The target is a bacterial probable molybdenum cofactor guanylyltransferase.

Target sequence: MKDEIRPPDVTGIILAGGRSSRFGSNKALADFGGVTLIERVLETLRILFEKNIIITNSPDEYRFLGLPLHEDIIKGLGPLGGIYSALSAMTTPWGFVTACDMPFLKPDLILRMVSLRPDFDAVVPRRDWKIEPLHSLYSSVCLEPVKKMIFSGSYQIIKLFESVKVRFMEAGEIEPFDPDFRSFININRSMEMPSFSEQVEHTRKKSPGALTPAKAGVQT

Starting minibinder sequence: SKPELLRLSREFNLEFAQELLEENKDNPKARKLLEEIIDFLKKMEGNFEENADKAVELFEEKKGEDFPEGVMRLIAFIYQMYGEEEEWKAQQ

Predicted complex (target, then binder):
Amino acid sequence: MKDEIRPPDVTGIILAGGRSSRFGSNKALADFGGVTLIERVLETLRILFEKNIIITNSPDEYRFLGLPLHEDIIKGLGPLGGIYSALSAMTTPWGFVTACDMPFLKPDLILRMVSLRPDFDAVVPRRDWKIEPLHSLYSSVCLEPVKKMIFSGSYQIIKLFESVKVRFMEAGEIEPFDPDFRSFININRSMEMPSFSEQVEHTRKKSPGALTPAKAGVQT
Amino acid sequence: SKPELLRLSREFNLEFAQELLEENKDNPKARKLLEEIIDFLKKMEGNFEENADKAVELFEEKKGEDFPEGVMRLIAFIYQMYGEEEEWKAQQ
Repeated sequence: MKDEIRPPDVTGIILAGGRSSRFGSNKALADFGGVTLIERVLETLRILFEKNIIITNSPDEYRFLGLPLHEDIIKGLGPLGGIYSALSAMTTPWGFVTACDMPFLKPDLILRMVSLRPDFDAVVPRRDWKIEPLHSLYSSVCLEPVKKMIFSGSYQIIKLFESVKVRFMEAGEIEPFDPDFRSFININRSMEMPSFSEQVEHTRKKSPGALTPAKAGVQT
Repeated sequence: SKPELLRLSREFNLEFAQELLEENKDNPKARKLLEEIIDFLKKMEGNFEENADKAVELFEEKKGEDFPEGVMRLIAFIYQMYGEEEEWKAQQ
């Protein structure tokens, strides 16, 4: 019965990036209503997909989840590095990529996004001028453009959408499945609760290719 | 697994070096270094200790030289690969 709803050609992918805690706790493992935050996200992905993987540079922290764990092939590149590693590791032609701190995912919305794939390389929610790259479907076709971005030192994942065929799913298409847009809440960012105007201004001020200084030593 | 991670990182860096070689064909110092990097990456084996020694040898004489930004990024990615290899050995 559920097999007809679970698309076999999509891998669920959780980006659990960032440093294992040097100071403070790993927020993906923070309690969220009796389970960890990442377990809440995974709960939804397991309904949708037979294959699910986690991209993390702290694999020991996530072994308890019993999923395939993959490290970034090239570290220190933020979410784009995680996308590259995900596209490289997945064995399906598509991946649904989400952050580890988005606990309010809507299965029906994600299935609708899956249905929008024909003739596109990615399916990406867009609300006015805000794009949601970490609640998106990426085809394996995106692997080479992502690699080329890394070669050029361009690490803003939003720039990928200029080089591939994107099906933007607009707010009016999202509302029937998620009227309050809860799918896109990052629980840790919600503590700061920026307005749409602030989110746009913040995005415009970010430098491209910001790398974590951890082990990489990469400077741009 | 660490061996597969190292293989994938090597493949990425090899393709990056080949792209940079085309972009820097008019820069003799960069071209020579990139050809040496490509040769190193192609000859890498599963012997992590030998690879570490070769990486150090390859870049020690180039330390402090002025190279285009892309070449410096490639060097940093290769040092990252070497660091992963050393970290993996330490965990054995």

All structures and outcomes described here are computed predictions, not experimental measurements.

## Variant 1: F12D/E15M

In the starting design, the first baseline, binder F12 sits among target I74, Y84, K147, I150 and F151. E15, also on helix 1, forms a salt bridge with target K147. The double replacement is predicted to bind far worse, and no reliable pose emerges. Putting aspartate in a largely hydrophobic site is probably costly, although the two effects cannot be separated.

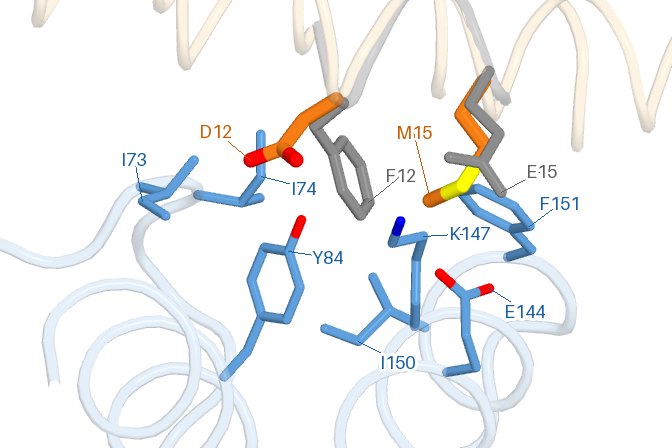
F12D/E15M laid onto the baseline pose, with old side chains in gray, new ones in orange, and target residues including Y84, K147 and F151 in blue. Dashes in these pictures mark polar contacts in a single prediction; a bond that most other predictions lack is treated as absent in the text.

## Variant 2: F16L

Binder F16, on helix 1, rests against target F151. Leucine here is predicted to weaken binding sharply, leaving the binder's placement uncertain. It keeps the hydrophobic character, which suggests that the size or flat face of the ring matters.

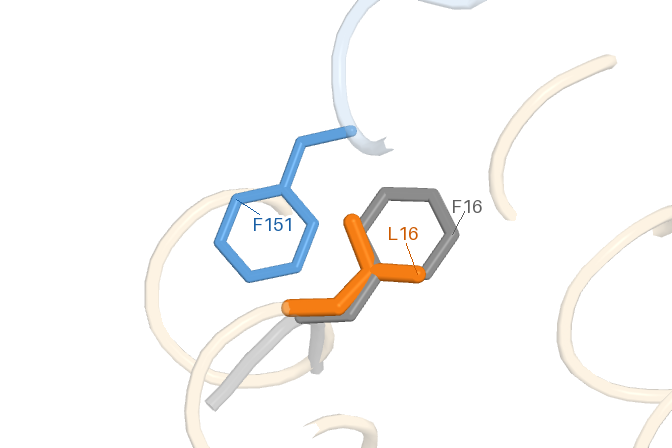
F16L laid onto the baseline pose, beside target F151.

## Variant 3: E15F

Binder E15 lies against target K147 and F151, pairing with the lysine's charge despite the nearby target E144. With phenylalanine, the modelled interaction gets much weaker. The binder adopts a different pose in which F15 contacts only K147. The salt bridge seems to be worth more than added hydrophobic surface or relief from E144's like charge.

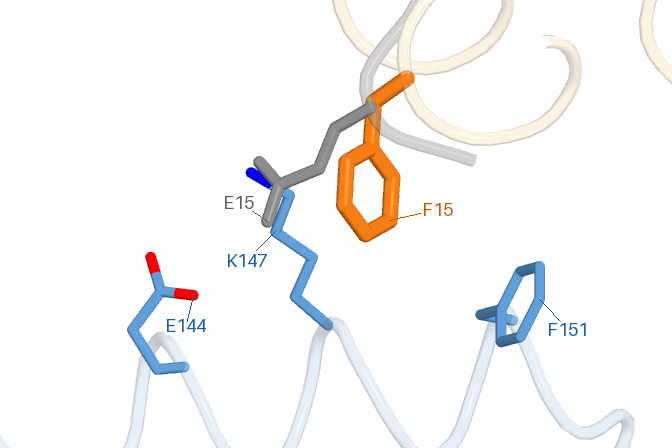
E15F with target E144, K147 and F151.

## Variant 4: Q80E

On binder helix 4, Q80 lies along target K75 and hydrogen-bonds to its backbone. The glutamate variant scores far below the baseline. E80 only grazes K75, and a shift in pose separates binder L5 from target I73 and binder F77 from target L77. Glutamate cannot donate a hydrogen bond as glutamine does, which may outweigh any attraction to the lysine.

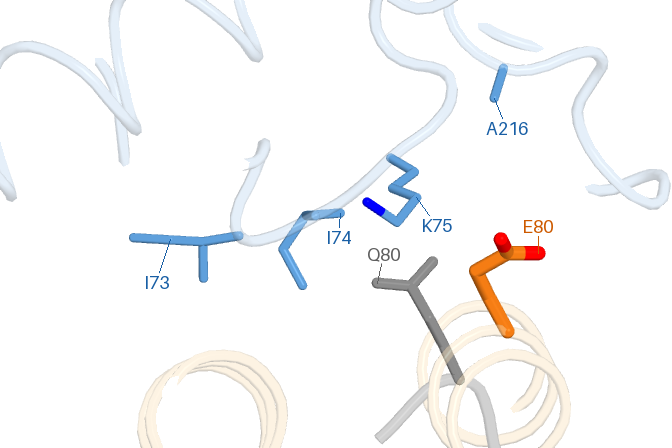
Q80E with target I73, I74 and K75.

## Variant 5: F77Y

Binder F77, on helix 4, meets the hydrophobic target residues I74, L77 and I150. With tyrosine in its place, the design is predicted to bind far better and becomes the baseline.

Y77 gives up L77 but keeps I74 and I150, and adds hydrogen bonds to target Y155 and the I150 backbone. Binder R73 also gains contact with target S152. The hydroxyl probably helps by engaging polar groups at the edge of the hydrophobic patch while the ring retains most of its packing.

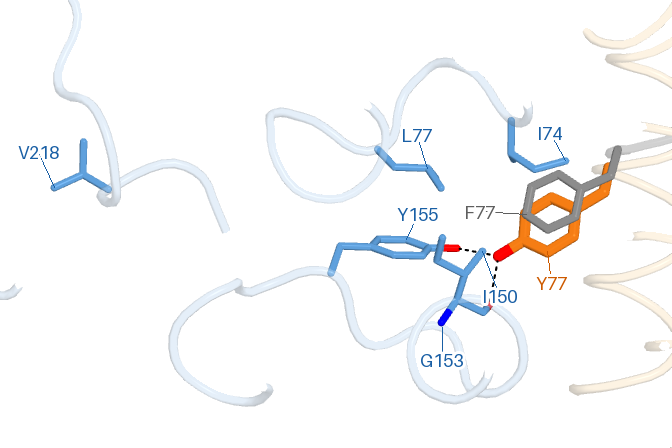
F77Y with target I74, L77, I150 and Y155.

## Variant 6: F12K/F16Y

Both original binder rings touch target F151, and F12 also reaches I74, Y84, K147 and I150. Replacing the pair is predicted to weaken binding greatly, with no dependable pose. Lysine plausibly suits neither the nonpolar surroundings nor the positive K147. The tyrosine's own effect is unknown.

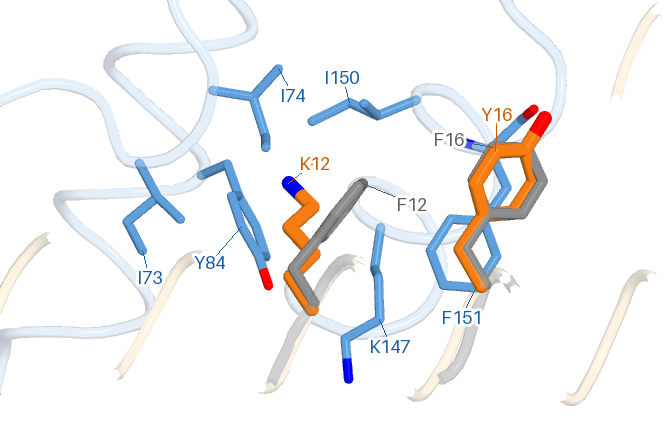
F12K/F16Y laid onto the baseline pose, with target I74, Y84, K147 and F151.

## Variant 7: M72Q/E85F

Neither M72 nor E85, both on binder helix 4, makes a consistent contact with the target. This variant scores above the baseline, so both replacements are carried forward with F77Y. Q72 and F85 likewise lack lasting target contacts. The interface therefore does not explain the gain, and neither replacement can be credited alone.

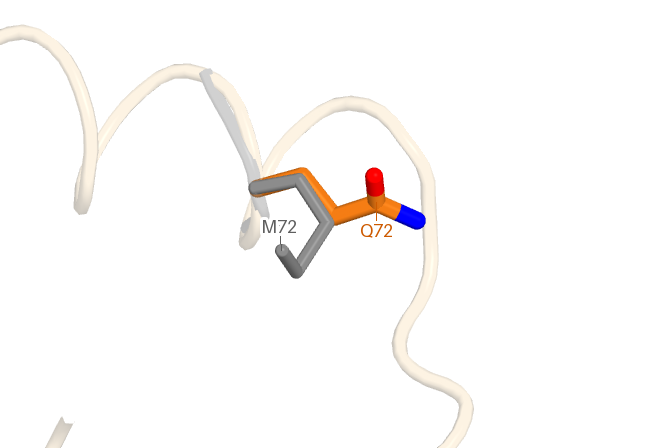
M72Q, with no target residue near enough to be drawn.

## Variant 8: R73L

From helix 4, binder R73 hydrogen-bonds to the backbone of target F151 and S152 and lies against S152 and G153. The modelled interaction becomes much weaker with leucine. L73 makes no stable contact, the pose shifts, and binder E84 loses its salt bridge to target K75. Arginine's reach and hydrogen-bond donors likely suit the exposed backbone where this target helix ends, and leucine offers neither.

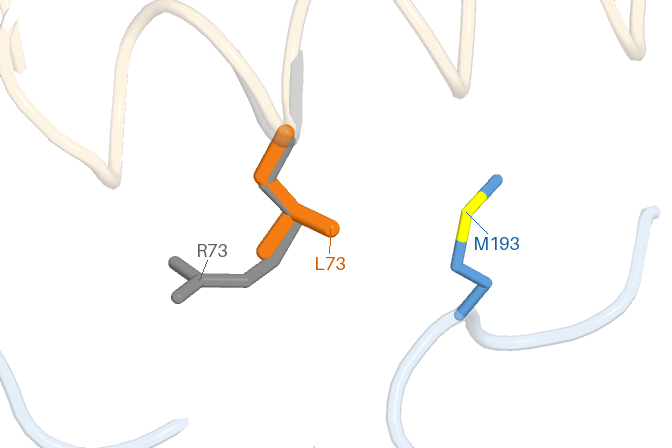
R73L, with the old binder laid onto the new pose and target M193 drawn.

## Variant 9: F16Q/E19F

Binder F16 and E19, a turn apart on helix 1, both contact target F151, and E19 forms a salt bridge with target K148. The variant is predicted to bind far worse. Both new residues still touch F151, but the salt bridge is gone, and in the shifted pose binder Y77 loses its hydrogen bond to target I150. A ring at position 19 apparently cannot make up for the combined losses.

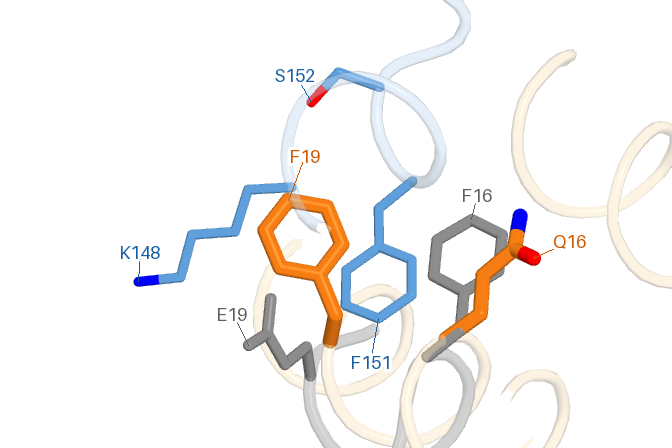
F16Q/E19F with target K148, F151 and S152.

## Variant 10: L8M

Binder L8, on helix 1, leans on target I73. Methionine at this position scores below the baseline. M8 touches the same residue, so the contacts give no clear reason, though ordering a more flexible side chain may carry a cost.

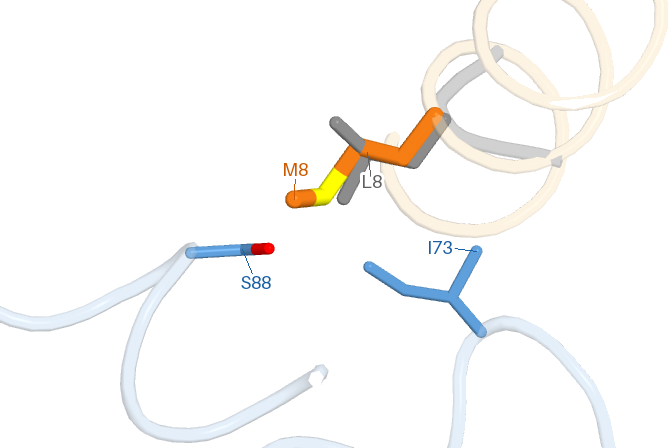
L8M with target I73 and S88.

## Variant 11: F12I

This replacement alters only binder F12, which spans target I74, Y84, K147, I150 and F151. Predicted binding is far weaker, and the binder cannot be placed with confidence. Hydrophobicity alone appears insufficient, since the smaller, β-branched isoleucine probably cannot fill the space the ring occupies.

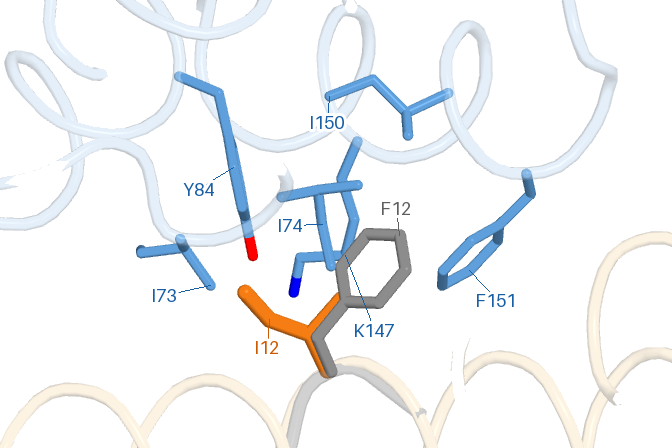
F12I laid onto the baseline pose, with target I74, Y84, I150 and F151.

## Variant 12: S9T/F12L

In the baseline, binder S9 on helix 1 only brushes target I73 and I74, while F12 lodges between target I74, Y84 and the helix bearing F151. Together, the replacements score far below the baseline and yield no trustworthy pose. This fits a need for the ring at position 12, although threonine may contribute to the loss.

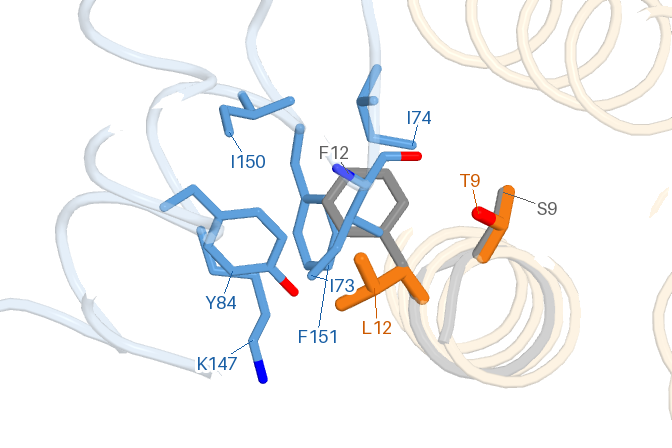
S9T/F12L laid onto the baseline pose, with target I73, I74, Y84 and F151.

## Variant 13: L5S/Y77A

Binder L5, on helix 1, contacts target E71 and I73, while Y77 sits against target I74 and I150 and hydrogen-bonds to I150 and Y155. Shortening both is predicted to weaken binding greatly. S5 merely skims target E71, D72 and K75, and A77 has no consistent partner. Binder S9 and R73 gain hydrogen bonds to the target backbone, but these seem unable to offset what the larger side chains supplied.

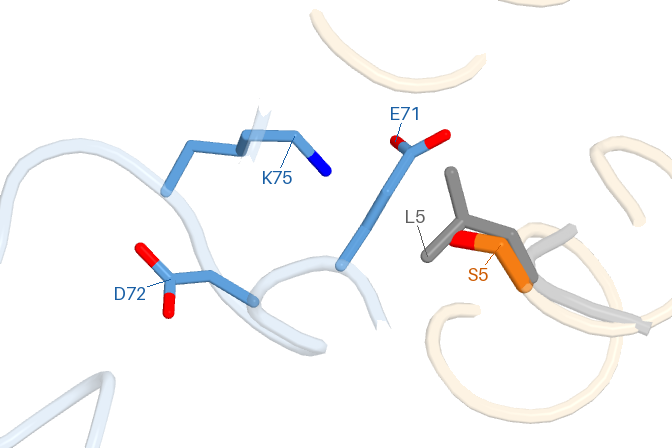
L5S, with the old binder laid onto the new pose near target E71, D72 and K75.

## Variant 14: L5Q/E15V

Binder L5 covers target E71 and I73, and binder E15 pairs with target K147. The modelled interaction gets far weaker when both are replaced, and no convincing pose is found. Lost hydrophobic packing, the missing salt bridge or valine's poor fit to a helix could each be responsible.

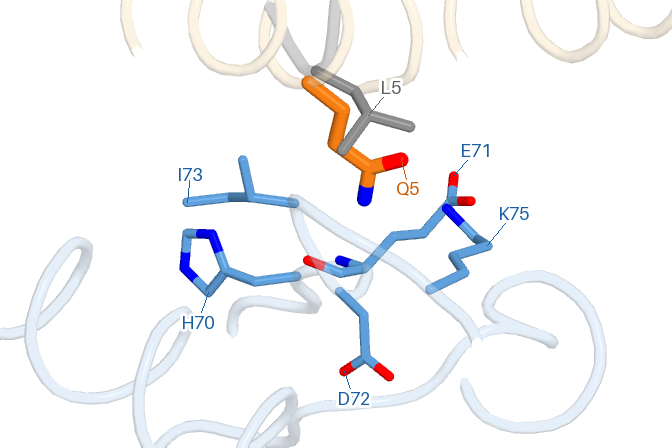
L5Q laid onto the baseline pose, with target E71, D72 and I73.

## Variant 15: L8M/F12I

Binder L8 contacts target I73, next to the site around target I74 and Y84 that holds F12. This combination is predicted to bind far worse. The binder moves to another surface, with M8 against target R126, W129, I131, I158 and F168, and I12 against I131, I157 and I158. Given the result for F12I alone, these contacts probably reflect loss of the original anchor rather than a useful new site.

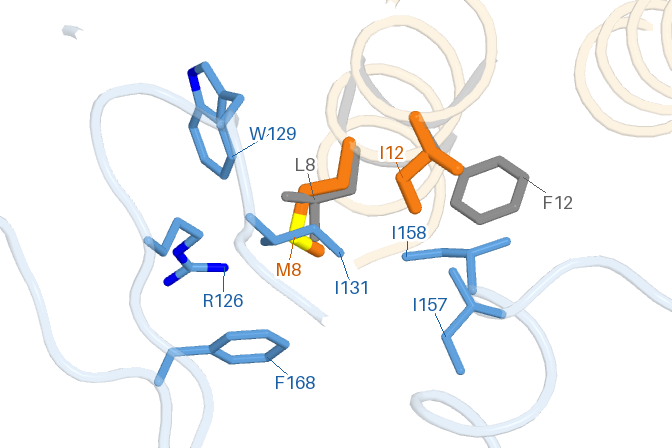
L8M/F12I, with the old binder laid onto the new pose near target W129, I131, I157 and I158.

## Final design and target preferences

The best design is variant 7, which carries M72Q/F77Y/E85F. It is predicted to bind far better than the starting design, with a confidently modelled interface.

Final sequence: SKPELLRLSREFNLEFAQELLEENKDNPKARKLLEEIIDFLKKMEGNFEENADKAVELFEEKKGEDFPEGVQRLIAYIYQMYGEFEEWKAQQ

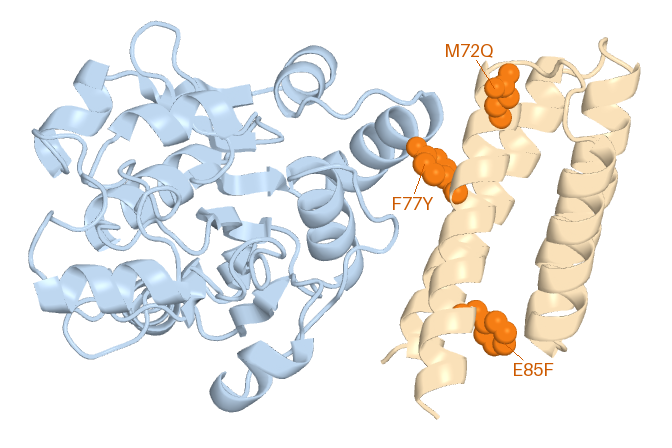
The final complex, with the target in pale blue, the binder in pale orange and side chains that differ from the start as orange spheres.

The predictions favor a hydrophobic face on binder helix 1: leucines at 5 and 8 against target I73, phenylalanine at 12 among target I74, Y84, I150 and F151, and phenylalanine at 16 against F151. Alongside it, glutamates at 15 and 19 pair with target K147 and K148. Positions 5 and 19 are changed only in combination, so their roles are less certain.

On binder helix 4, the predictions favor side chains that hydrogen-bond to the target backbone: arginine at 73, glutamine at 80 and tyrosine at 77, the one replacement that improves predicted binding by itself. Binder K2 and E84 add salt bridges to target E71 and K75 but are untested. The changes to avoid are swapping the interface rings for aliphatic or polar residues, exchanging salt bridges for hydrophobic bulk, and removing the hydrogen-bond donors that reach the target backbone.